# Substitutions in a minibinder against a MarR family regulator

The target was a bacterial MarR family EPS-associated transcriptional regulator.

Target sequence: MKLTENHFRILDTLYRQEISTQRQLAEQTGISLGQVNYVIKSFLEKGLVKIGNFRKNPHKIGYVYLLTPKGIEAKSRLAARFVMTKLKEYNEIREKLADRLSAIEGKNQTRIIFIGPAVVKELVDSTIRENSLNLALIGHCPSWRGLKDYDPDSFDTALLFEGSSKDARRIEQQIELASGKLVPLW

Starting minibinder sequence: DDDDEEEDEKNLEIFLKLLSKLPKLLKSKKKWKDPKEYKKEVSKIIAKIIRFMEKNNFKPLDDLYEKFQ

Computed backbone of the complex, before any changes:
């Protein structure tokens, strides 16, 4: 987990939940206690976080970590950066998918079945269109077991979302599909 | 578990749809008359993305991205 993501996750958790200890914060965020300690010390020093009383139940004994106005502003700036990091990751996925589909097009294997989640099938469709690839997505199965519904001669390649090349060979043997027709998407 | 897989697929679909709105909005900046309204709309989409990630333990894209690594 990147430091920027840790900073945002900690601020966001403190903004939304009553947190009294760094151990609680580590549990809620999934961030190590050492990393939480380091980040909280920095936020206290910078005036982004302070220690105060429970807001939801003022009769409770103890203290909670609270965001200051400066901390709320920092959270907003980090939110934008974190989202842009996720957009970069999304674009990297699309680029690698485009490279993979281009390689399949280069092998003259133009009739494709996709095996996996419908949302990834949509990503494959859009990538084919966006890159003007000469590929025809003729079918979609949520799992490889659906390949039995297709004539083996109707498609050139079946793209497997989940599984290794080893898994693909095992599946080919299990359903008596010609070796090499089932290709991992990655 | 089938229920976990269906929920994960639904969550990924929603997250990708939200993410796709932001590049479109950024490209349309020049069509906006009021820079304050543009910033509000960008902030709304960012907040929706963040809120969705909070509800899903900040993981909707992580599994997919990891497969490319």
């Amino acid at each position: 987990m990147k430091l920027t993501e840790n900073h945002f996750r900690i601020l966001d958790t403190l903004y939304r939940q009553e947190i009294s200890t760094q151990r609680q914060l580590a549990e809620q965020t999934g961030i190590s206690l050492g990393q939480v300690n380091y980040v909280i010390k920095s936020f206290l020093e910078k005036g982004l976080v302070k220690i105060g009383n429970f807001r939801k139940n003022p009769h409770k004994i103890g203290y909670v970590y609270l965001l200051t106005p400066k901390g709320i502003e920092a959270k907003s700036r980090l939110a934008a950066r974190f989202v842009m990091t996720k957009l970069k990751e999304y674009n990297e996925i699309r680029e690698k998918l485009a490279d993979r589909l281009s390689a399949i097009e280069g092998k003259n294997q133009t009739r494709i079945i996709f095996i996996g989640p419908a949302v990834v099938k949509e990503l494959v469709d859009s990538t084919i269109r966006e890159n003007s690839l000469n590929l025809a997505l003729i079918g979609h199965c949520p799992s490889w077991r659906g390949l039995k519904d297709y004539d083996p001669d109707s498609f050139d390649t079946a793209l497997l979302f989940e599984g290794s090349s080893k898994d693909a060979r095992r599946i080919e043997q299990q359903i008596e599909l010609a070796s090499g027709k089932l290709v991992p998407l990655w | 578990d089938d229920d976990d897989e269906e929920e994960d697929e639904k969550n990924l679909e929603i997250f990708l749809k939200l993410l796709s709105k932001l590049p479109k909005l950024l490209k349309s900046k020049k069509k906006w008359k009021d820079p304050k309204e543009y910033k509000k709309e960008v902030s709304k989409i960012i907040a929706k993305i963040i809120r969705f990630m909070e509800k899903n333990n900040f993981k909707p894209l992580d599994d997919l991205y990891e497969k490319f690594q």

However plausible they look, the structures and binding effects described here were all computed, not measured.

## Glu13Phe and Ile49Phe

In this binder, Glu13Phe with Ile49Phe sharply reduced predicted binding. Glu13, on the binder's first helix, had only grazed target Val119, while Ile49, on the second, had rested against target Val83. The variant could not be placed reliably on the target, so there were no new contacts to read. A rigid ring may have been too bulky where isoleucine had fitted, but either substitution could have been responsible. The starting design was kept.

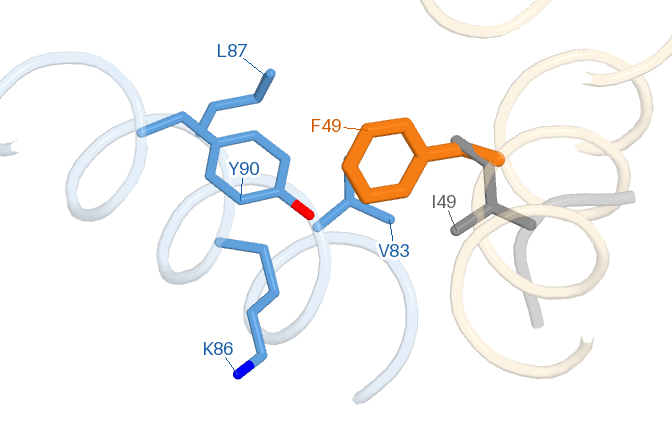
Ile49Phe beside target Val83, Lys86, Leu87 and Tyr90, with the old side chain in gray, the new one in orange and the target's residues in blue. Here and below, any dashes link polar atoms that lie close in one sampled model; some don't hold up in repeat predictions, and the text doesn't count them.

## Leu19Ala and Lys67Thr

The variant carrying Leu19Ala and Lys67Thr was predicted to be strongly affinity-reducing. Leu19, on the binder's first helix, had lain against target Lys86 and Leu87. Lys67, on the third, had touched target Phe161 and formed a salt bridge with target Glu162. No dependable complex emerged, perhaps because shortening both side chains weakened two separate parts of the interface at once. Neither substitution was retained.

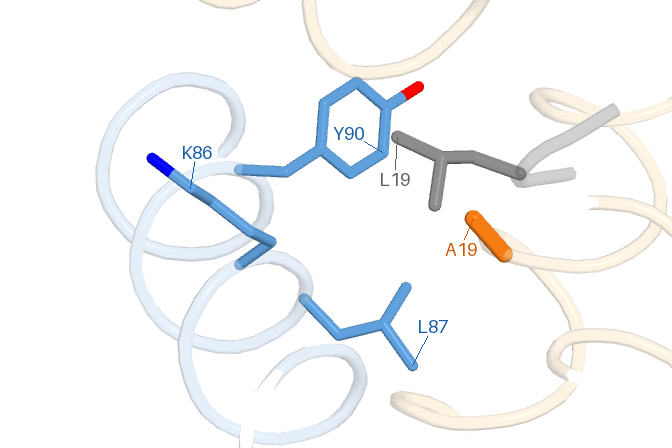
Leu19Ala with target Lys86, Leu87 and Tyr90.

## Leu64Ala and Phe68Tyr

Where Leu64Ala and Phe68Tyr were made, computed affinity fell steeply. These neighbors on the binder's third helix had shared a largely hydrophobic patch, Leu64 meeting target Ile93 and Phe161, and Phe68 meeting target Ile93, Lys96, Leu97 and Trp186. Alanine would leave a gap there, and tyrosine would bring a hydroxyl that is costly to bury without a partner. Either could explain why the variant found no convincing binding mode, and it was set aside.

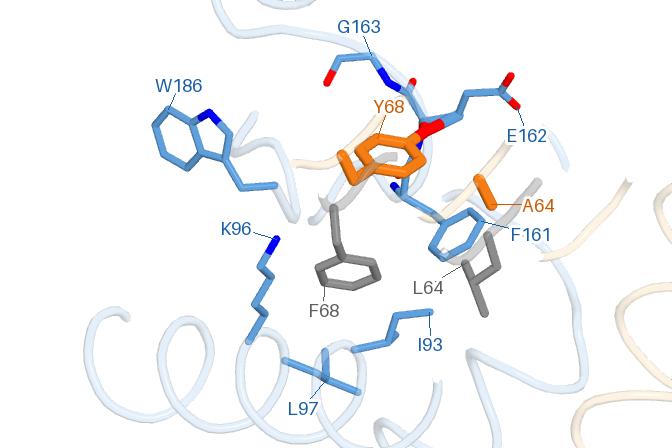
Leu64Ala and Phe68Tyr among target Ile93, Lys96, Leu97, Phe161 and Trp186.

## Phe15Tyr and Lys67Asn

Predicted affinity following Phe15Tyr and Lys67Asn turned out far lower. Phe15, on the binder's first helix, had just brushed target Lys86, and an uncharged asparagine at binder position 67 could not keep the salt bridge to target Glu162. With no trustworthy model of the complex, the contacts did not explain so large a loss. The starting design remained the best so far.

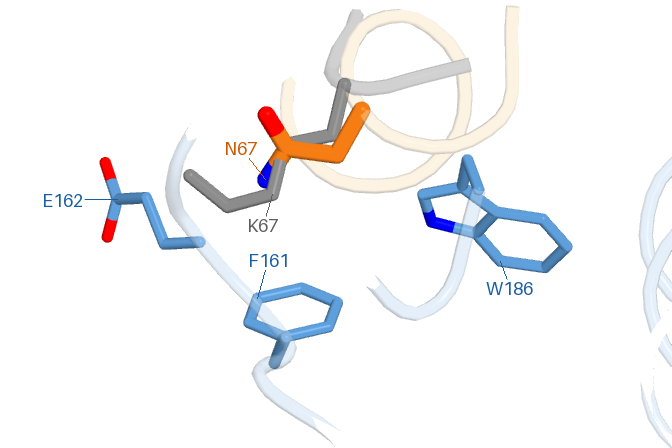
Lys67Asn near target Phe161, Glu162 and Trp186.

## Leu61Phe

The Leu61Phe variant was predicted to bind far more tightly than the best design so far. On the binder's third helix, Leu61 had contacted target Glu89, Tyr90 and Ile93. Phenylalanine kept those partners and also reached target Lys86, suggesting that the broader ring better covered this face of the target helix, where the carbon stems of charged residues add to the nonpolar surface.

Elsewhere, binder Ser20 and Met53 picked up target Tyr90 and Phe8, respectively, while binder Ile46 drew away from target Ala79 and Ala80, and binder Ile50 from target Val83. Leu61Phe was carried forward.

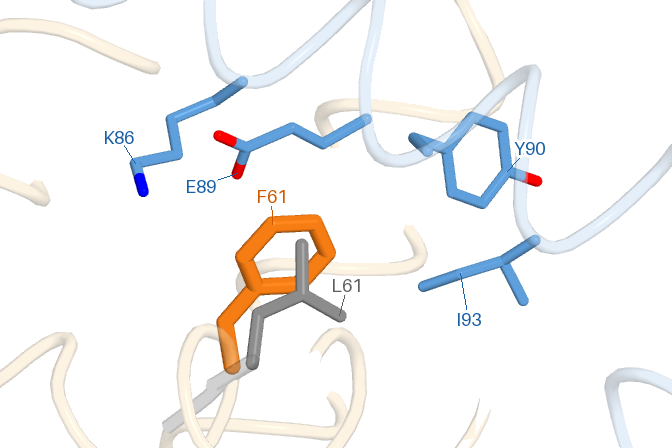
Leu61Phe against target Lys86, Glu89, Tyr90 and Ile93.

## Leu19Gln and Leu64Ile

In the binder now carrying Phe61, Leu19Gln with Leu64Ile greatly reduced modelled binding. Binder Leu19 had been touching target Lys86 and Tyr90, and binder Leu64 target Ile93 and Phe161. The variant had no well-defined position on the target and was dropped. Glutamine would put a polar amide into a nonpolar contact, and isoleucine branches closer to the backbone than leucine, so polarity, shape or both may have mattered.

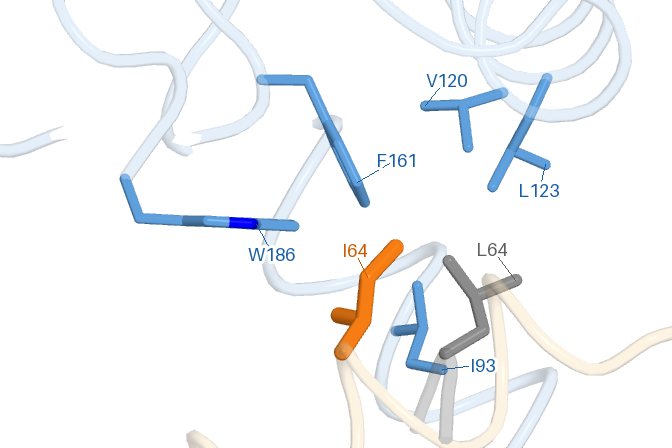
Leu64Ile with target Ile93, Val120, Leu123, Phe161 and Trp186.

## Ser20Tyr and Phe68Asp

Ser20Tyr with Phe68Asp came out as strongly affinity-reducing in the prediction. Ser20, on the binder's first helix, had sat against target Tyr90, where a much larger side chain might crowd. Binder Phe68 had nestled among target Ile93, Leu97 and Trp186, an unfavorable setting for a short carboxylate that needs water or polar partners. No reliable complex was obtained to support either explanation, and the pair was discarded.

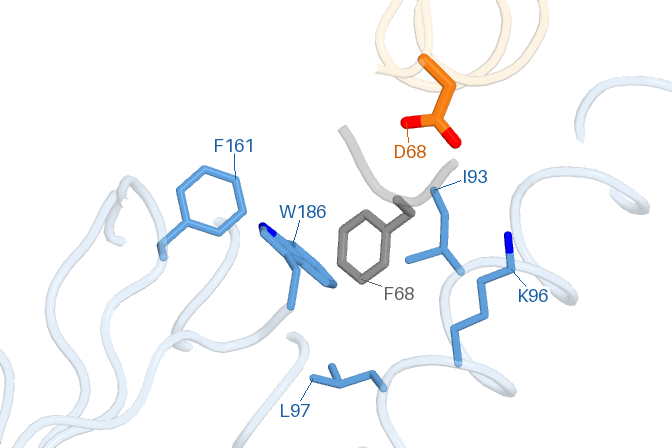
Phe68Asp, with the variant laid onto the earlier design's pose, beside target Ile93, Lys96, Leu97, Phe161 and Trp186.

## Lys24Gln

Where Lys24Gln was made, the binder's expected affinity was essentially preserved. Lys24, on the binder's first helix, had made only glancing contact with target Glu130, and glutamine made no lasting contact at all. Although the original charges were complementary, so marginal a pairing apparently contributed little. Lysine was kept.

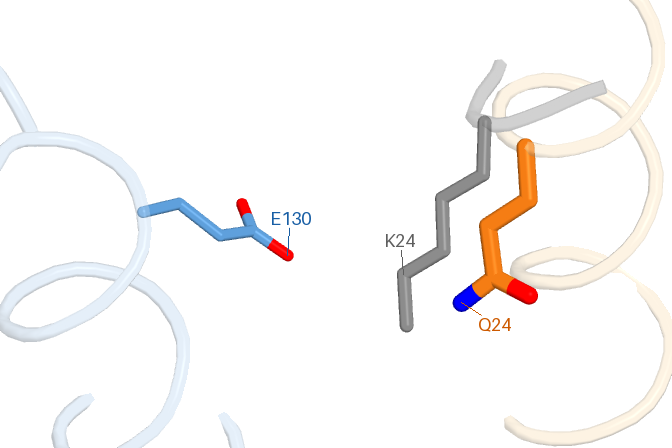
Lys24Gln and target Glu130.

## Ser20Ala and Tyr65Leu

Computed affinity after Ser20Ala and Tyr65Leu proved much lower. Tyr65, on the binder's third helix, had lain across target Glu89, Glu92 and Ile93 and hydrogen-bonded to that Glu92. Leucine offers neither the flat ring nor the hydroxyl, which seems the larger change, although trimming binder Ser20 beside target Tyr90 may also have counted. The variant's placement on the target was uncertain, and it went no further.

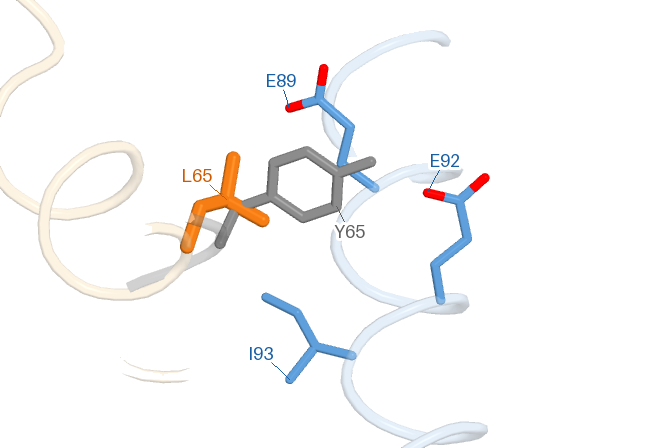
Tyr65Leu alongside target Glu89, Glu92 and Ile93.

## Ala47Met and Ile50Ala

The variant with Ala47Met and Ile50Ala was modelled as binding more tightly than the best design so far. On the binder's second helix, Ala47 had made no consistent contact, and Ile50 had touched target Ala79. Afterwards, Met47 and Ala50 both met target Phe8 and Ala79.

Binder Ile46 also regained target Ala79 and Ala80, and binder Arg51 formed a salt bridge with target Asp12, though binder Met53 lost target Phe8. Moving the bulk back by one helical turn may have let the helix seat better. The substitutions were not tested separately, and both were carried forward.

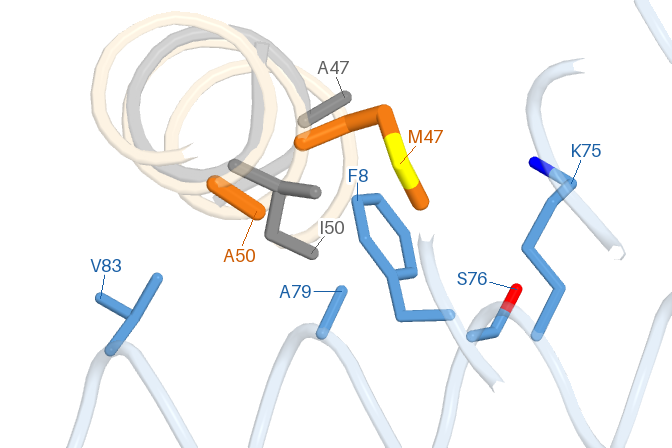
Ala47Met and Ile50Ala, with the old binder laid onto the new pose, near target Phe8, Lys75, Ser76, Ala79 and Val83.

## Lys67Asn

In this binder, Lys67Asn alone did not appreciably alter predicted binding. Lysine had leaned on target Phe161 and paired with target Glu162, whereas asparagine only skimmed target Phe161 and Trp186. The salt bridge therefore seemed dispensable, or was offset by gains such as a hydrogen bond from binder Glu9 to the backbone of target Val119. This cast suspicion on Phe15Tyr in the earlier pairing, although the surrounding design had since changed. Binder Lys67 stayed.

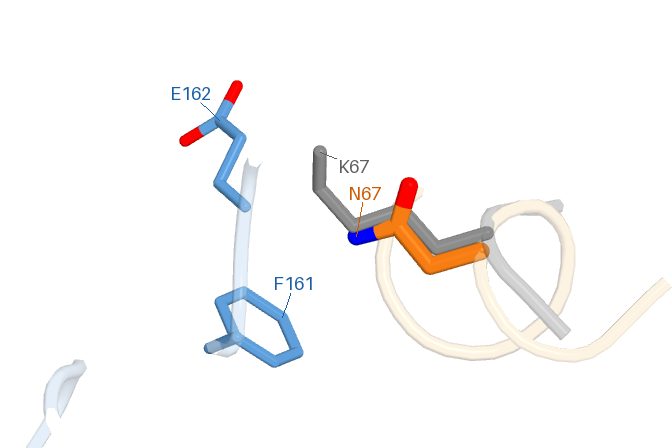
Lys67Asn next to target Phe161 and Glu162.

## Leu12Phe and Phe61Leu

The combination of Leu12Phe and Phe61Leu was computed to be affinity-reducing. At position 12 on the binder's first helix, phenylalanine touched target Val119 just as leucine had. At binder position 61, leucine kept only target Ile93, giving up the ring's contacts with target Lys86, Glu89 and Tyr90. Given the earlier effect of Leu61Phe alone, its reversal was the likelier cause. Neither substitution was adopted.

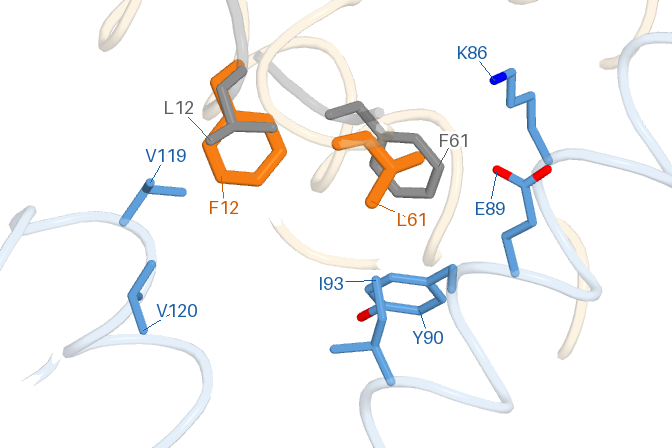
Phe61Leu and Leu12Phe with target Lys86, Glu89, Tyr90, Ile93, Val119 and Val120.

## Phe58Arg and Phe68Asp

With Phe58Arg and Phe68Asp in place, predicted affinity plunged. Phe58, in the loop before the binder's third helix, had rested on target Lys86, where arginine would bring like charges together. Binder Phe68 again lost the ring that had occupied the hydrophobic patch around target Ile93 and Leu97. Neither variant containing Phe68Asp gave a credible complex, which pointed to the aspartate without isolating it. The best design so far was unchanged.

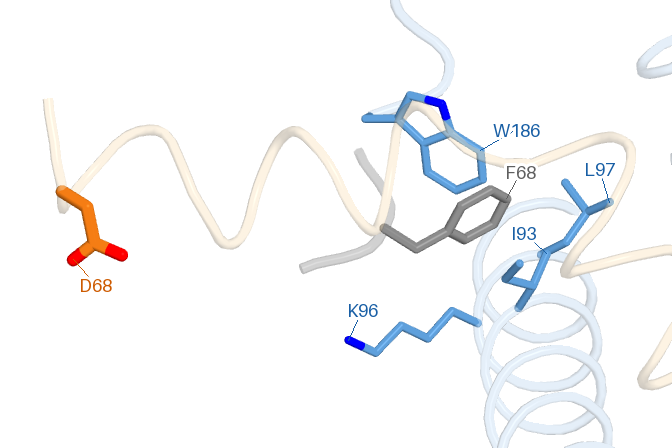
Phe68Asp, with the variant superimposed on the earlier design's pose, among target Ile93, Lys96, Leu97 and Trp186.

## Pro23Gln and Glu54Phe

Modelled affinity following Pro23Gln and Glu54Phe turned out higher. Pro23, within the binder's first helix, had touched target Leu87. Glutamine instead hydrogen-bonded to target Asn91, while binder Leu19 picked up target Leu87. Removing proline may also have steadied the helix by restoring a backbone hydrogen-bond donor.

On the binder's second helix, Glu54 had contacted target Phe8 and Arg9, forming a salt bridge with the latter. Phenylalanine simply lay against that arginine, a residue that often suits aromatic rings. Either substitution could have supplied the gain, and both were carried forward.

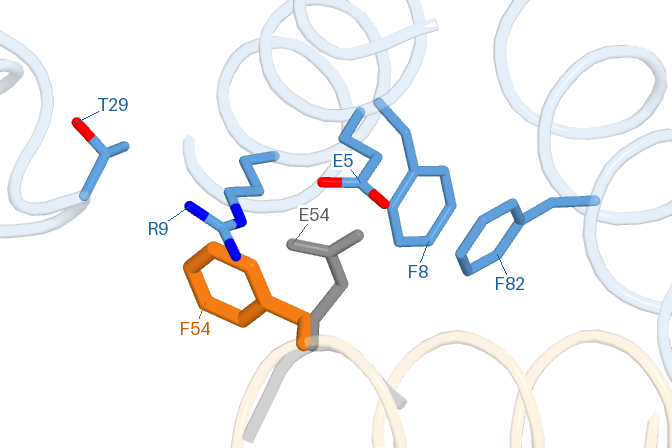
Glu54Phe near target Glu5, Phe8, Arg9, Thr29 and Phe82.

## Arg51Lys and Tyr65Asn

The variant with Arg51Lys and Tyr65Asn was expected to bind far less tightly than the best design so far. Arg51, on the binder's second helix, had lain against target Asp12 and Arg16 and formed a salt bridge with the aspartate. Lysine scarcely reached that partner, despite carrying the same charge.

Binder Asn65 only grazed target Glu89 and Ile93 and lost tyrosine's hydrogen bond to target Glu92. Binder Leu19, Phe58 and Asp62 also lost their interactions with target Lys86, suggesting a wider loosening of the interface. The pair was not kept.

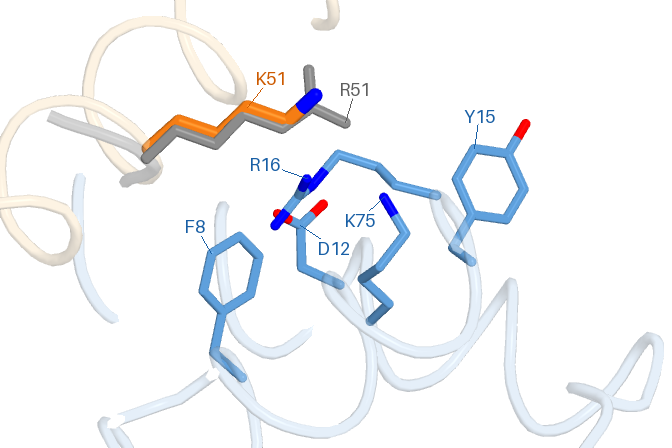
Arg51Lys with target Phe8, Asp12, Tyr15, Arg16 and Lys75.

## Gln23Asn and Phe54Val

In this binder, Gln23Asn with Phe54Val left predicted binding about the same. Binder Asn23 kept the hydrogen bond to target Asn91 and also touched target Leu87. Where binder Phe54 had met only target Arg9, valine contacted target Glu5, Phe8, Arg9 and Phe82, with a backbone hydrogen bond to the arginine. The extra contacts brought no clear advantage, but they suggested that an aromatic ring was not essential here. The binder retained Gln23 and Phe54.

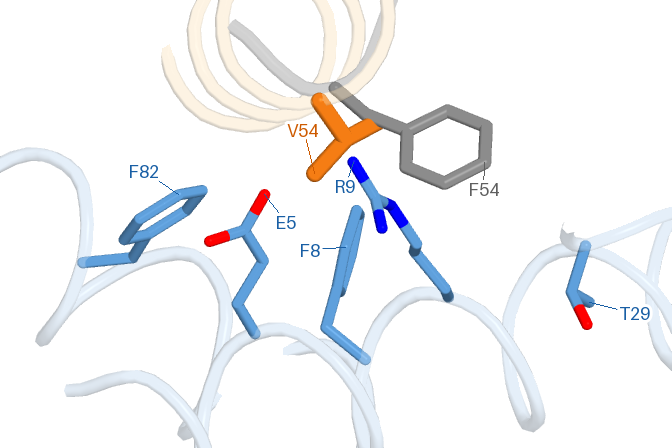
Phe54Val among target Glu5, Phe8, Arg9, Thr29 and Phe82.

## The design with Pro23Gln, Ala47Met, Ile50Ala, Glu54Phe and Leu61Phe

The best design overall combined these five substitutions. It was predicted to bind far better than the starting design, and its interface was modelled with confidence.

Final sequence: DDDDEEEDEKNLEIFLKLLSKLQKLLKSKKKWKDPKEYKKEVSKIIMKIARFMFKNNFKPFDDLYEKFQ

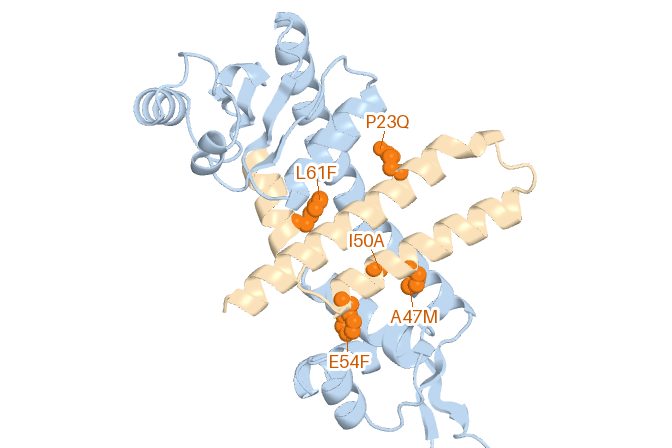
The whole final complex, with the target in pale blue, the binder in pale orange and the side chains that differ from the start as orange spheres.

## What the predictions favored against this target

The predictions favored large aromatic and nonpolar side chains on the binder's third helix, facing the target helix from Lys86 to Leu97. The clearest case was binder Phe61, whose advantage over leucine was seen in isolation. Paired substitutions also supported keeping binder Leu64, Tyr65 and Phe68, along with Leu19 on the first helix.

On the binder's second helix, a long nonpolar Met47 together with a small Ala50 suited the surface around target Phe8 and Ala79, and binder Arg51 reached target Asp12 better than lysine did. Either glutamine or asparagine at binder position 23 could hydrogen-bond to target Asn91, accompanied by phenylalanine or valine, respectively, at binder position 54. The binder's Lys24 and Lys67 could each give up their charge with little predicted effect.

The changes to avoid were shrinking the main nonpolar anchors or making them polar or charged, notably with aspartate at binder position 68. Added bulk was not always welcome, as phenylalanines at binder positions 13 and 49 suggested. Even conservative substitutions such as Phe15Tyr, Leu64Ile and Arg51Lys appeared in variants with large predicted losses, although each came with a second change and its own cost remained uncertain.